# Replacing side chains on a minibinder for a response regulator

The target is a response regulator from the bacterium Geminicoccus, and the sequence shown may be only one domain of it. Response regulators are the receiving half of bacterial two-component signalling systems.

Target sequence: MVILVAEDDGLTALAIEMALRTDGHEVLGPTGLVEEALQLAQSRTPDLALVDLELADGGDGIQIARQLHRRYEIPLLFTSASAERARAHVDVAIGLLRKPYDPQLVPRVIAFLSRLAHGELVAAVPRPLELFDPPRGVAALA

The site is mostly helical. Target residues L11, L14, A15, M18 and A19 give it a greasy character. Around them are polar or charged residues: D9, T12, R21, T22, D102 and Q104, with P103 between the last two.

The binder is a 90-residue minibinder that meets this site mainly through its helices 1 and 2. In the starting model, binder residues V13, I16, L43, M47 and F50 lie against the target, R46 forms a salt bridge with target D102, and F51 rests on target M18.

Starting binder: QKYDFTPEQIKEVEEILERSRRKFKRRRGRREARRRARRIVALLRRMINFFPSHAGASQRILSMLYEQEEYYEDILAELDDDDDDDRRRR

Modelled complex:
């Protein structure tokens, strides 16, 4: 998959990128900036965006998420320390990875979402994923 | 099966690691610094253990991660030594 990573903590972003690339995914970004995220998506439309809701320094994860959803209708997965903040925006996302989580688990979450999108019988929702109901946009991963 | 990091990507990783060290040097209380350093070491260790050892270009990345881990481990050791000196509080 082509995966956009909107994360401004450099080490966290690196950990996610390494895990995804090792599993054969292409990574756009990582970036913590709204305009850069939109430029990356314009240049190459991602299959999925992983969006940190706690971006600093003029970044707003919700703004990135809503712009990506509105313009490209791509599936979104939030990361957040606050489940309340993420659940306020279930209308644009598949679900939430609640912080702290192990970035090494991100490829397993993506594999689960891909199986779900293909209509496979899936096991229990893997940690650290909280799946929204409905998981908005998951069908686009098929 | 795995993609190698380009020289440009390796340089970007190096810059990320340097920025992390500069950001950490910002003034913090001792307890906060220990908590953050422990979290960073745990993250670095996970990356090191996850990354396959057979990937050629990944060896440069792994070397930088090991050096980064050592940097924060040394900080933790210094903070623990300071705590031992401050144990008596009566």
């Amino acid at each position: 998959m082509v995966i956009l990573v909107a994360e401004d903590d450099g080490l966290t972003a690196l950990a996610i990128e390494m895990a995804l690339r090792t599993d054969g995914h292409e990574v756009l970004g990582p970036t913590g900036l709204v305009e850069e995220a939109l430029q990356l998506a314009q240049s190459r439309t991602p299959d999925l965006a992983l969006v940190d809701l706690e971006l600093a320094d003029g970044g707003d994860g919700i703004q990135i998420a809503r712009q990506l959803h509105r313009r490209y209708e791509i599936p979104l997965l939030f990361t957040s320390a606050s489940a309340e903040r993420a659940r306020a925006h279930v209308d644009v996302a598949i679900g939430l990875l609640r912080k702290p989580y192990d970035p090494q688990l991100v490829p397993r979450v993506i594999a689960f979402l891909s199986r779900l999108a293909h209509g496979e019988l899936v096991a229990a929702v893997p940690r650290p994923l909280e799946l929204f109901d409905p998981p908005r946009g998951v069908a686009a991963l098929a | 099966q795995k993609y190698d990091f380009t020289p440009e990507q390796i340089k970007e990783v190096e810059e990320i690691l340097e920025r992390s060290r500069r950001k950490f040097k910002r003034r913090r209380g001792r307890r906060e610094a220990r908590r953050r350093a422990r979290r960073i070491v745990a993250l670095l260790r996970r990356m090191i253990n996850f990354f396959p050892s057979h990937a050629g270009a990944s060896q440069r990345i792994l070397s930088m991660l090991y050096e980064q881990e050592e940097y924060y481990e040394d900080i933790l050791a210094e903070l623990d030594d300071d705590d031992d000196d401050d144990r008596r509080r009566r």

Structures and outcomes alike are computed: each answer below is a predicted change in binding, not one observed in an experiment.

## L43N

Problem. Leucine 43, on binder helix 2, becomes asparagine. Is the L43N mutant predicted to be worse at binding the target than the best design so far?

Solution. Yes, far worse by prediction, so the starting design stays. L43 packs against target L11, A15 and P103. With N43, the model no longer settles on a trustworthy pose, so there are no new contacts to read. A likely reason is polarity: asparagine puts an amide where a greasy side chain met largely nonpolar neighbours.

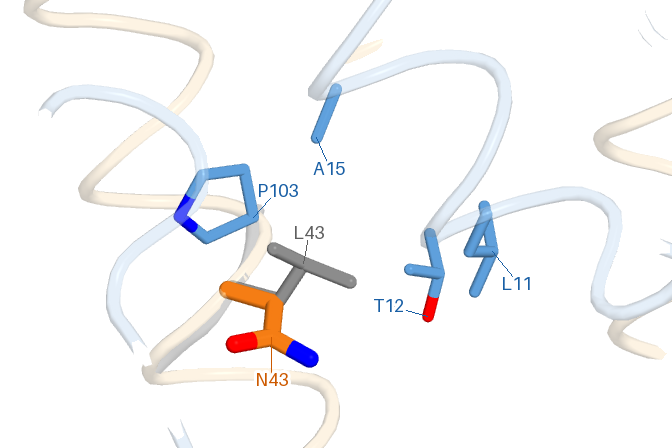
Close-up of L43N laid onto the earlier design's pose, with the old side chain gray, the new one orange, and target residues L11, T12, A15 and P103 blue. Dashes in these pictures mark polar contacts in a single prediction; the description keeps to bonds found in a majority of the models.

## Y3W/R46H

Problem. Two replacements come together: tyrosine 3, in a binder loop, becomes tryptophan, and arginine 46, on helix 2, becomes histidine. Is predicted binding better after Y3W/R46H, or not?

Solution. Not better; it is about the same, and the starting design stays. Y3 hardly meets target R21, while W3 packs on M18 and R21. R46 has a salt bridge with target D102, and its backbone hydrogen-bonds to Q104. H46 keeps only D102, through packing and a hydrogen bond. Binder I16 also gains contact with L11. Gains at one position may offset losses at the other, but the paired mutant cannot show whether they do.

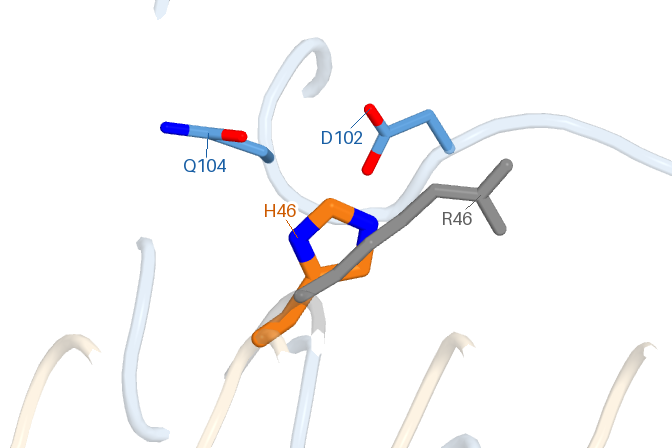
Close-up of R46H, with target residues D102 and Q104.

## R46A

Problem. Arginine 46 now becomes alanine, with no other change. Would swapping the best design so far for the R46A mutant improve the predicted binding?

Solution. Yes, a predicted improvement, and R46A is carried forward. The old arginine packs on target D102 and Q104, with the salt bridge to D102 and the backbone hydrogen bond to Q104. A46 keeps only packing on Q104. The mutant therefore gains while losing its most conspicuous polar contacts. One inference is that a small, uncharged side chain suits this spot better than a long, charged one, whose salt bridge may not repay the cost of holding it in place.

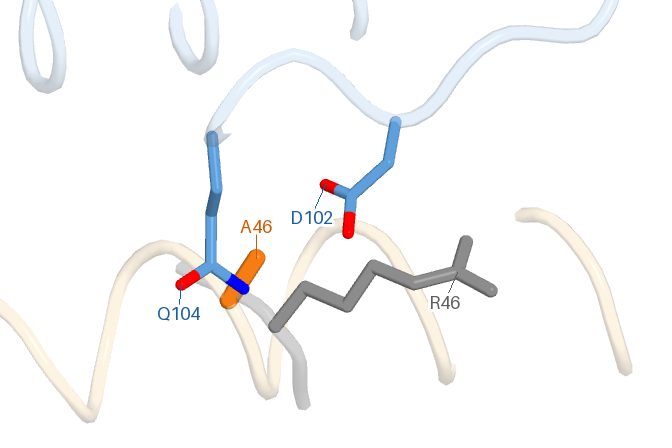
Close-up of R46A, with target residues D102 and Q104.

## L43N, with A46 in place

Problem. The asparagine replacement returns, now on the design that carries A46. Is this L43N mutant predicted to be worse than the best design so far?

Solution. Yes, again far worse by prediction, and the A46 design stays. Here L43 packs on target L11 and P103, and N43 once more leaves the model without a dependable pose. Changing the neighbour at 46 does not rescue asparagine, which fits the idea that position 43 needs a nonpolar side chain.

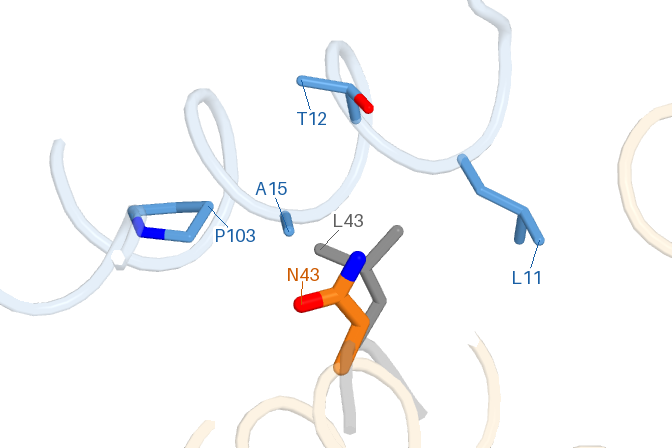
Close-up of L43N laid onto the earlier design's pose, with target residues L11, T12, A15 and P103.

## M47L

Problem. Methionine 47, on binder helix 2, becomes leucine: one greasy side chain for another. Is predicted binding better after M47L, or not?

Solution. Better, yes, and M47L is carried forward. M47 packs on target L14, A15 and M18. L47 keeps all of these and adds L11. Nearby, binder L44 now packs on L11 and F50 reaches M18. The replacement stays nonpolar, so it probably suits this greasy patch as methionine did, and the wider packing is a plausible source of the gain.

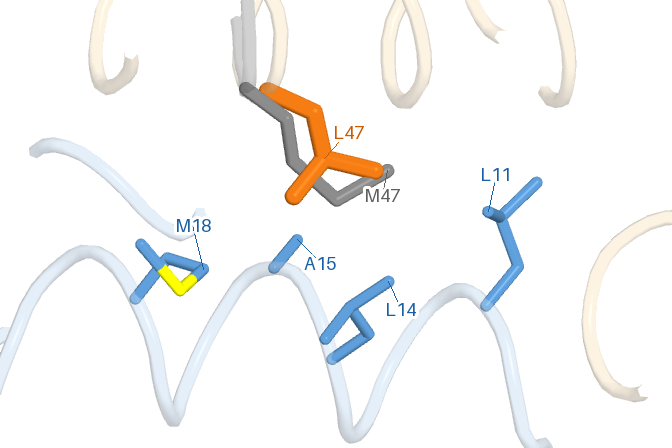
Close-up of M47L, with target residues L11, L14, A15 and M18.

## V13S

Problem. Valine 13, on binder helix 1, becomes serine, which is slightly smaller and carries a hydroxyl. Would swapping the best design so far for the V13S mutant improve the predicted binding?

Solution. No, a large predicted setback, and the best design so far is kept. V13 packs on target L14. With S13 the complex has no pose firm enough to interpret. The likely reason is that serine's polar side chain is a poor partner for leucine.

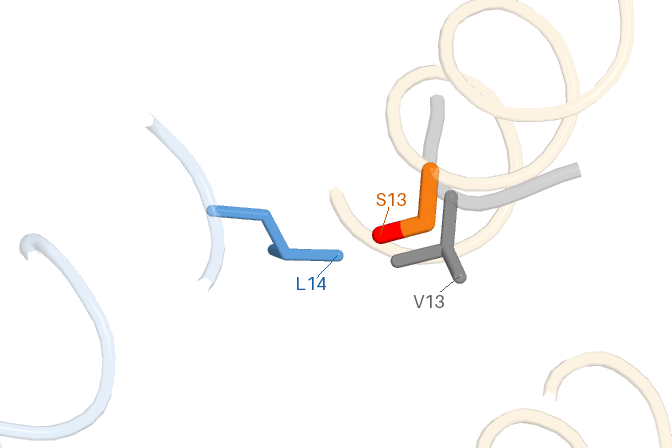
Close-up of V13S, with target residue L14.

## Q9E/F50I

Problem. Glutamine 9, on binder helix 1, becomes glutamate, and phenylalanine 50, on helix 2, becomes isoleucine. Is the Q9E/F50I mutant predicted to be worse at binding than the best design so far?

Solution. No, it is better by prediction, and both replacements are carried forward. Q9 has no lasting contact with the target; E9 comes only marginally close to R21, though their charges are opposite. F50 packs on target M18, A19, T22 and Q104, and I50 keeps all but T22. Isoleucine is smaller but still greasy, which may be why most of the packing survives. The contacts do not explain the gain, and neither replacement can be credited alone.

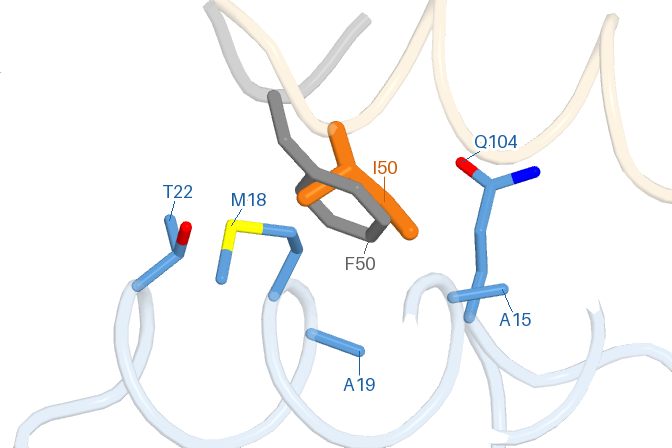
Close-up of F50I, with target residues A15, M18, A19, T22 and Q104.

## D85A

Problem. Aspartate 85, on binder helix 3, becomes alanine, removing a negative charge. Is predicted binding better after D85A, or not?

Solution. Not better; essentially unchanged, and the best design so far stays. Neither D85 nor A85 has a steady contact with the target. With no interface role to lose, a neutral result is unsurprising.

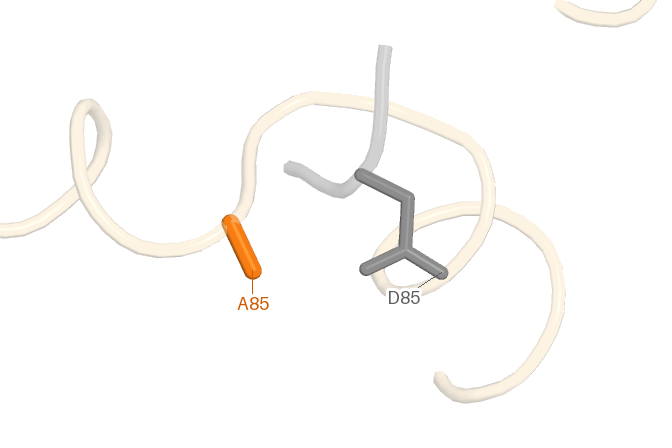
Close-up of D85A, the old binder laid onto the new pose, with no target residue close enough to be drawn.

## L43N, with E9, L47 and I50 in place

Problem. Asparagine is tried at 43 once more, on a design that now also carries E9, L47 and I50. Would swapping the best design so far for this L43N mutant improve the predicted binding?

Solution. No, a predicted setback, though a plain one and not a large one; the best design so far is kept. This time the pose holds, so the exchange can be read. L43 packs on target L11, T12 and P103. N43 packs on L11, T12 and A15 and hydrogen-bonds to T12, while binder N49 picks up packing on Q104. The new hydrogen bond evidently does not make up for the leucine, probably because asparagine is a weaker greasy partner for L11 and loses P103.

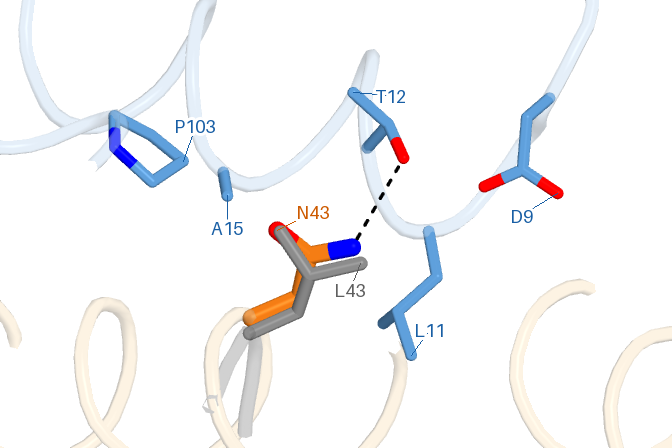
Close-up of L43N, with target residues D9, L11, T12, A15 and P103.

## E78Q

Problem. Glutamate 78, on binder helix 3, becomes glutamine, which is similar in size but uncharged. Is the E78Q mutant predicted to be worse at binding than the best design so far?

Solution. No, it is about equivalent by prediction, and the best design so far stays. Position 78 has no steady target contact before or after, so the lost charge has no partner on the target to miss it.

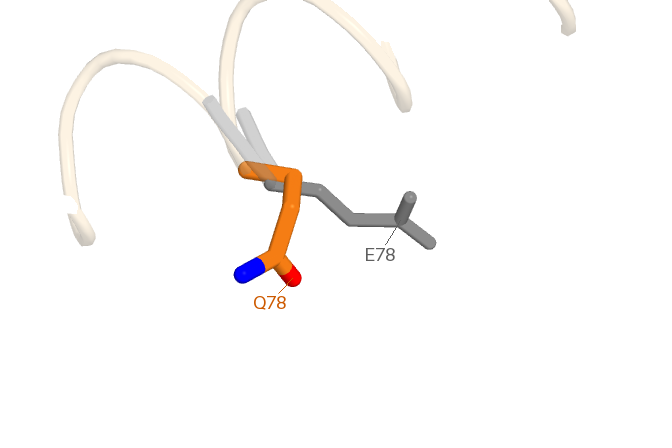
Close-up of E78Q, with no target residue close enough to be drawn.

## A46L/L47K

Problem. Two neighbours on binder helix 2 change together: alanine 46 becomes leucine, and leucine 47 becomes lysine. Is predicted binding better after A46L/L47K, or not?

Solution. Not better: it is far worse by prediction, and the best design so far is kept. A46 packs on target Q104, and L47 on L14, A15 and M18. In the mutant, neither position has a pose reliable enough to describe. Lysine's charge is a poor match for the greasy surface under 47, and leucine is bulkier than the alanine at 46. Either could contribute, and the pair does not separate them.

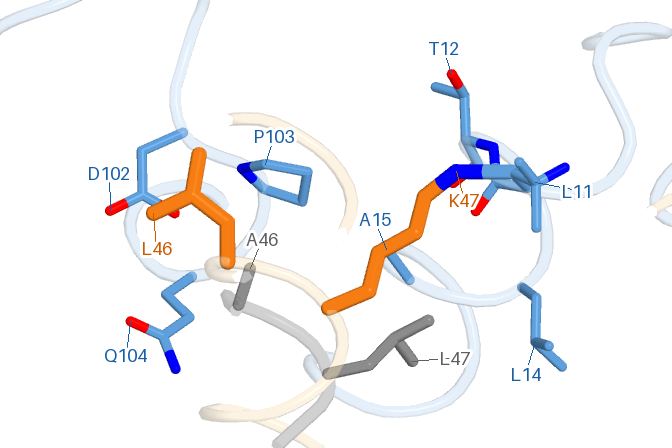
Close-up of A46L and L47K, with target residues L11, T12, L14, A15, D102, P103 and Q104.

## R35L/L43N

Problem. Arginine 35, on binder helix 2, becomes leucine, alongside another asparagine at 43. Would swapping the best design so far for the R35L/L43N mutant improve the predicted binding?

Solution. No, a predicted setback, and the best design so far stays. Residue 35 has no steady target contact as arginine or as leucine. At 43, the shift matches the one seen with L43N alone on this same design: P103 is lost, A15 is gained, and N43 hydrogen-bonds to T12. Binder A46 gains packing on P103 and N49 on Q104. Since L43N alone is also predicted worse here, it may account for the result, but R35L has not been tested by itself.

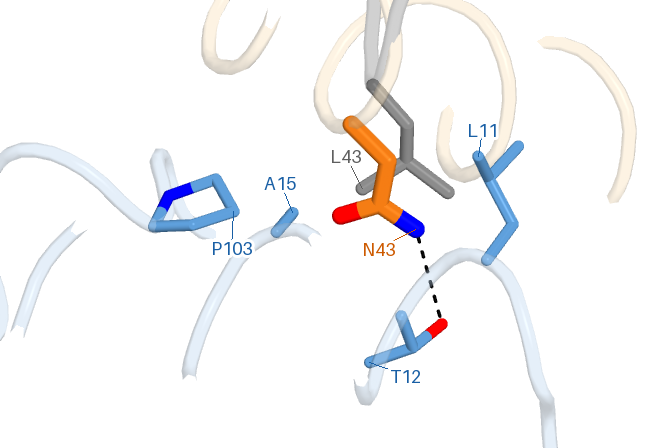
Close-up of L43N, with target residues L11, T12, A15 and P103.

## D82E

Problem. Aspartate 82, on binder helix 3, becomes glutamate, keeping its charge on a longer side chain. Is the D82E mutant predicted to be worse at binding than the best design so far?

Solution. No, it is about equivalent by prediction, and the best design so far stays. Neither side chain makes a steady contact with the target, and the charge is the same, so little is expected to change.

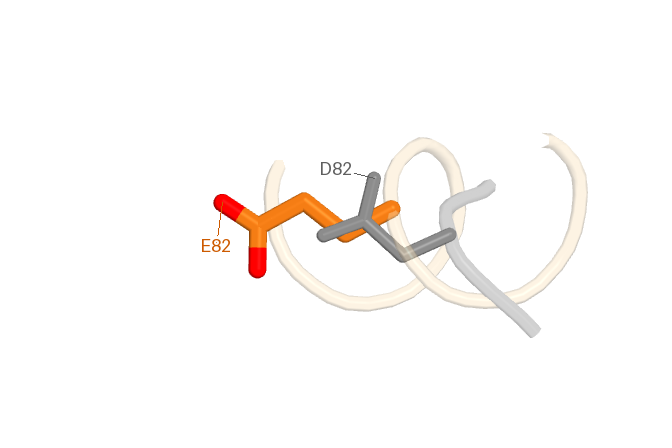
Close-up of D82E, with no target residue close enough to be drawn.

## F51V

Problem. Phenylalanine 51, in a binder loop, becomes valine, trading an aromatic ring for a smaller greasy side chain. Is predicted binding better after F51V, or not?

Solution. Not better; about the same, and F51 stays. Both F51 and V51 pack on target M18. The likely lesson is that this contact needs a nonpolar side chain but not necessarily a ring.

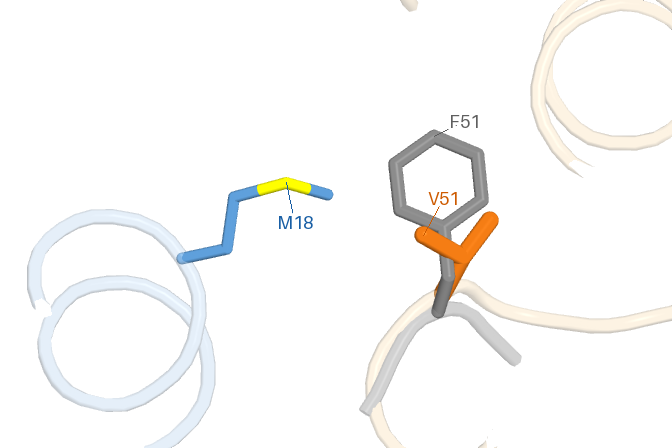
Close-up of F51V, with target residue M18.

## A46R

Problem. Alanine 46 goes back to arginine, now beside L47 and I50. Would swapping the best design so far for the A46R mutant improve the predicted binding?

Solution. No, a predicted setback, and A46 is kept. A46 packs only on target Q104. R46 packs on D102 and Q104 and restores the salt bridge with D102, yet binder I50 loses its packing on Q104. This agrees with R46A seen from the other side: the visible salt bridge does not bring better predicted binding, perhaps because a large, charged side chain disturbs its neighbours.

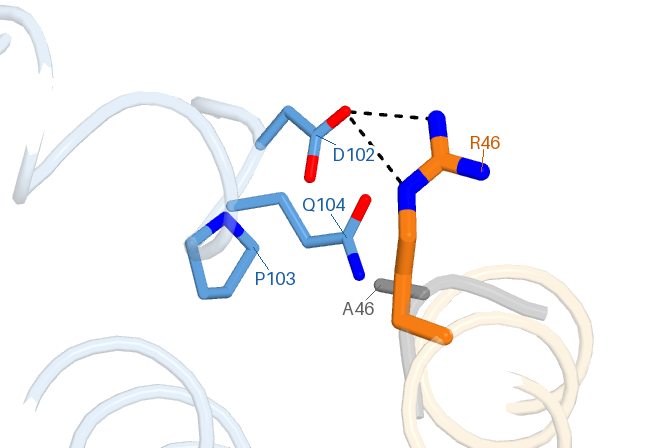
Close-up of A46R, with target residues D102, P103 and Q104.

## Y3F/L43G

Problem. Tyrosine 3, in a binder loop, becomes phenylalanine, losing its hydroxyl, and leucine 43 becomes glycine, losing its side chain. Is the Y3F/L43G mutant predicted to be worse at binding than the best design so far?

Solution. Yes, far worse by prediction, and the best design so far is kept. Y3 packs on target R21 and hydrogen-bonds to it; F3 packs on R21 and T22 without that bond. L43 packs on L11, T12 and P103, while G43 has only a glancing approach to A15. The loss of the leucine side chain probably matters, but the two replacements arrive together and their shares are unknown.

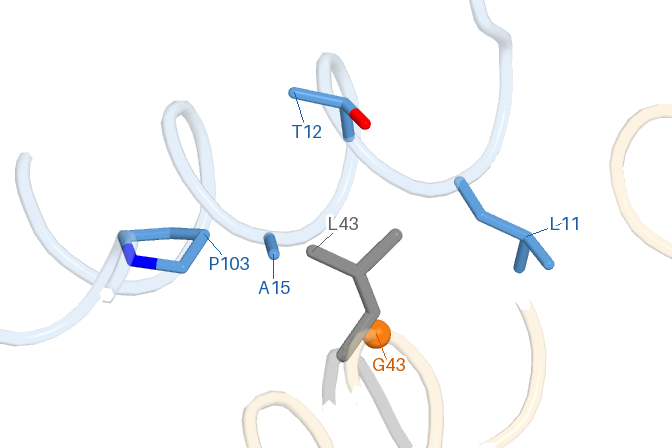
Close-up of L43G, with target residues L11, T12, A15 and P103.

## L17M/A46H

Problem. Leucine 17, on binder helix 1, becomes methionine, and alanine 46, on helix 2, becomes histidine. Is predicted binding better after L17M/A46H, or not?

Solution. Not better: it is far worse by prediction, and the best design so far stays. M17 packs on target L11, which L17 only grazes, and binder S20 gains L11 as well. H46 packs on Q104, as A46 does. The losses are elsewhere: I16 leaves L14, L44 leaves L11, and I50 leaves A19. Histidine's greater size may disturb the packing, but neither replacement is isolated.

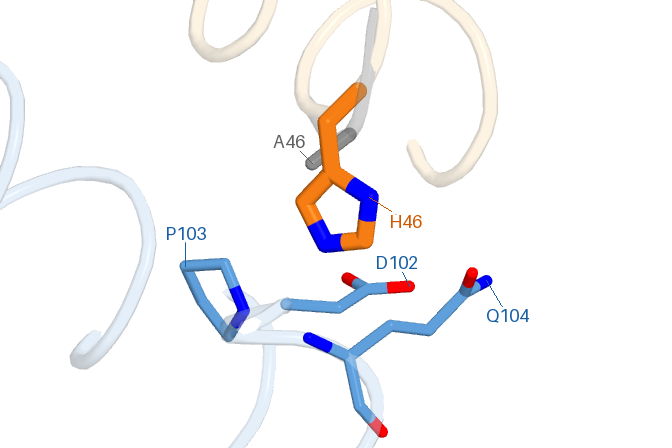
Close-up of A46H, with target residues D102, P103 and Q104.

## The best design overall

The best design overall carries Q9E, R46A, M47L and F50I, and is predicted to bind far better than the start. Its modelled interface is confident.

Final binder: QKYDFTPEEIKEVEEILERSRRKFKRRRGRREARRRARRIVALLRALINIFPSHAGASQRILSMLYEQEEYYEDILAELDDDDDDDRRRR

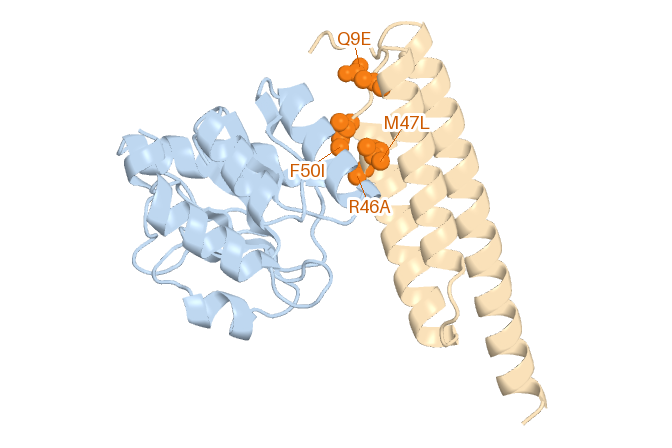
The whole final complex, with the target pale blue, the binder pale orange, and the side chains that differ from the start shown as orange spheres.

## What this target wants from a binder

The predictions favor a greasy core set against target L11, L14, A15 and M18. Binder position 43 should stay leucine: asparagine is predicted worse every time it is tried, even with a hydrogen bond to T12, and glycine fails in a paired mutant. Position 47 favors leucine over methionine, and the one mutant with lysine there does badly, though A46L accompanies it. Position 13 favors valine over serine. Position 51 accepts phenylalanine or valine against M18. Isoleucine at 50 belongs to an improved pair, so its own share is uncertain.

Position 46 favors small, uncharged alanine. Arginine is predicted worse in both direct comparisons despite its salt bridge with D102; histidine and leucine appear only in paired mutants, none of which improves on the best design of its moment.

At the edge, the final model shows Y3 bonded to R21 and K23 in a salt bridge with D9. Y3 is changed only alongside other residues, and K23 not at all, so their value remains open. The helix 3 positions tried, 78, 82 and 85, lie away from the target and offer little predicted leverage.

What to avoid, then, is polarity in the greasy core, bulk or charge at 46, and the assumption that an added polar contact must improve binding.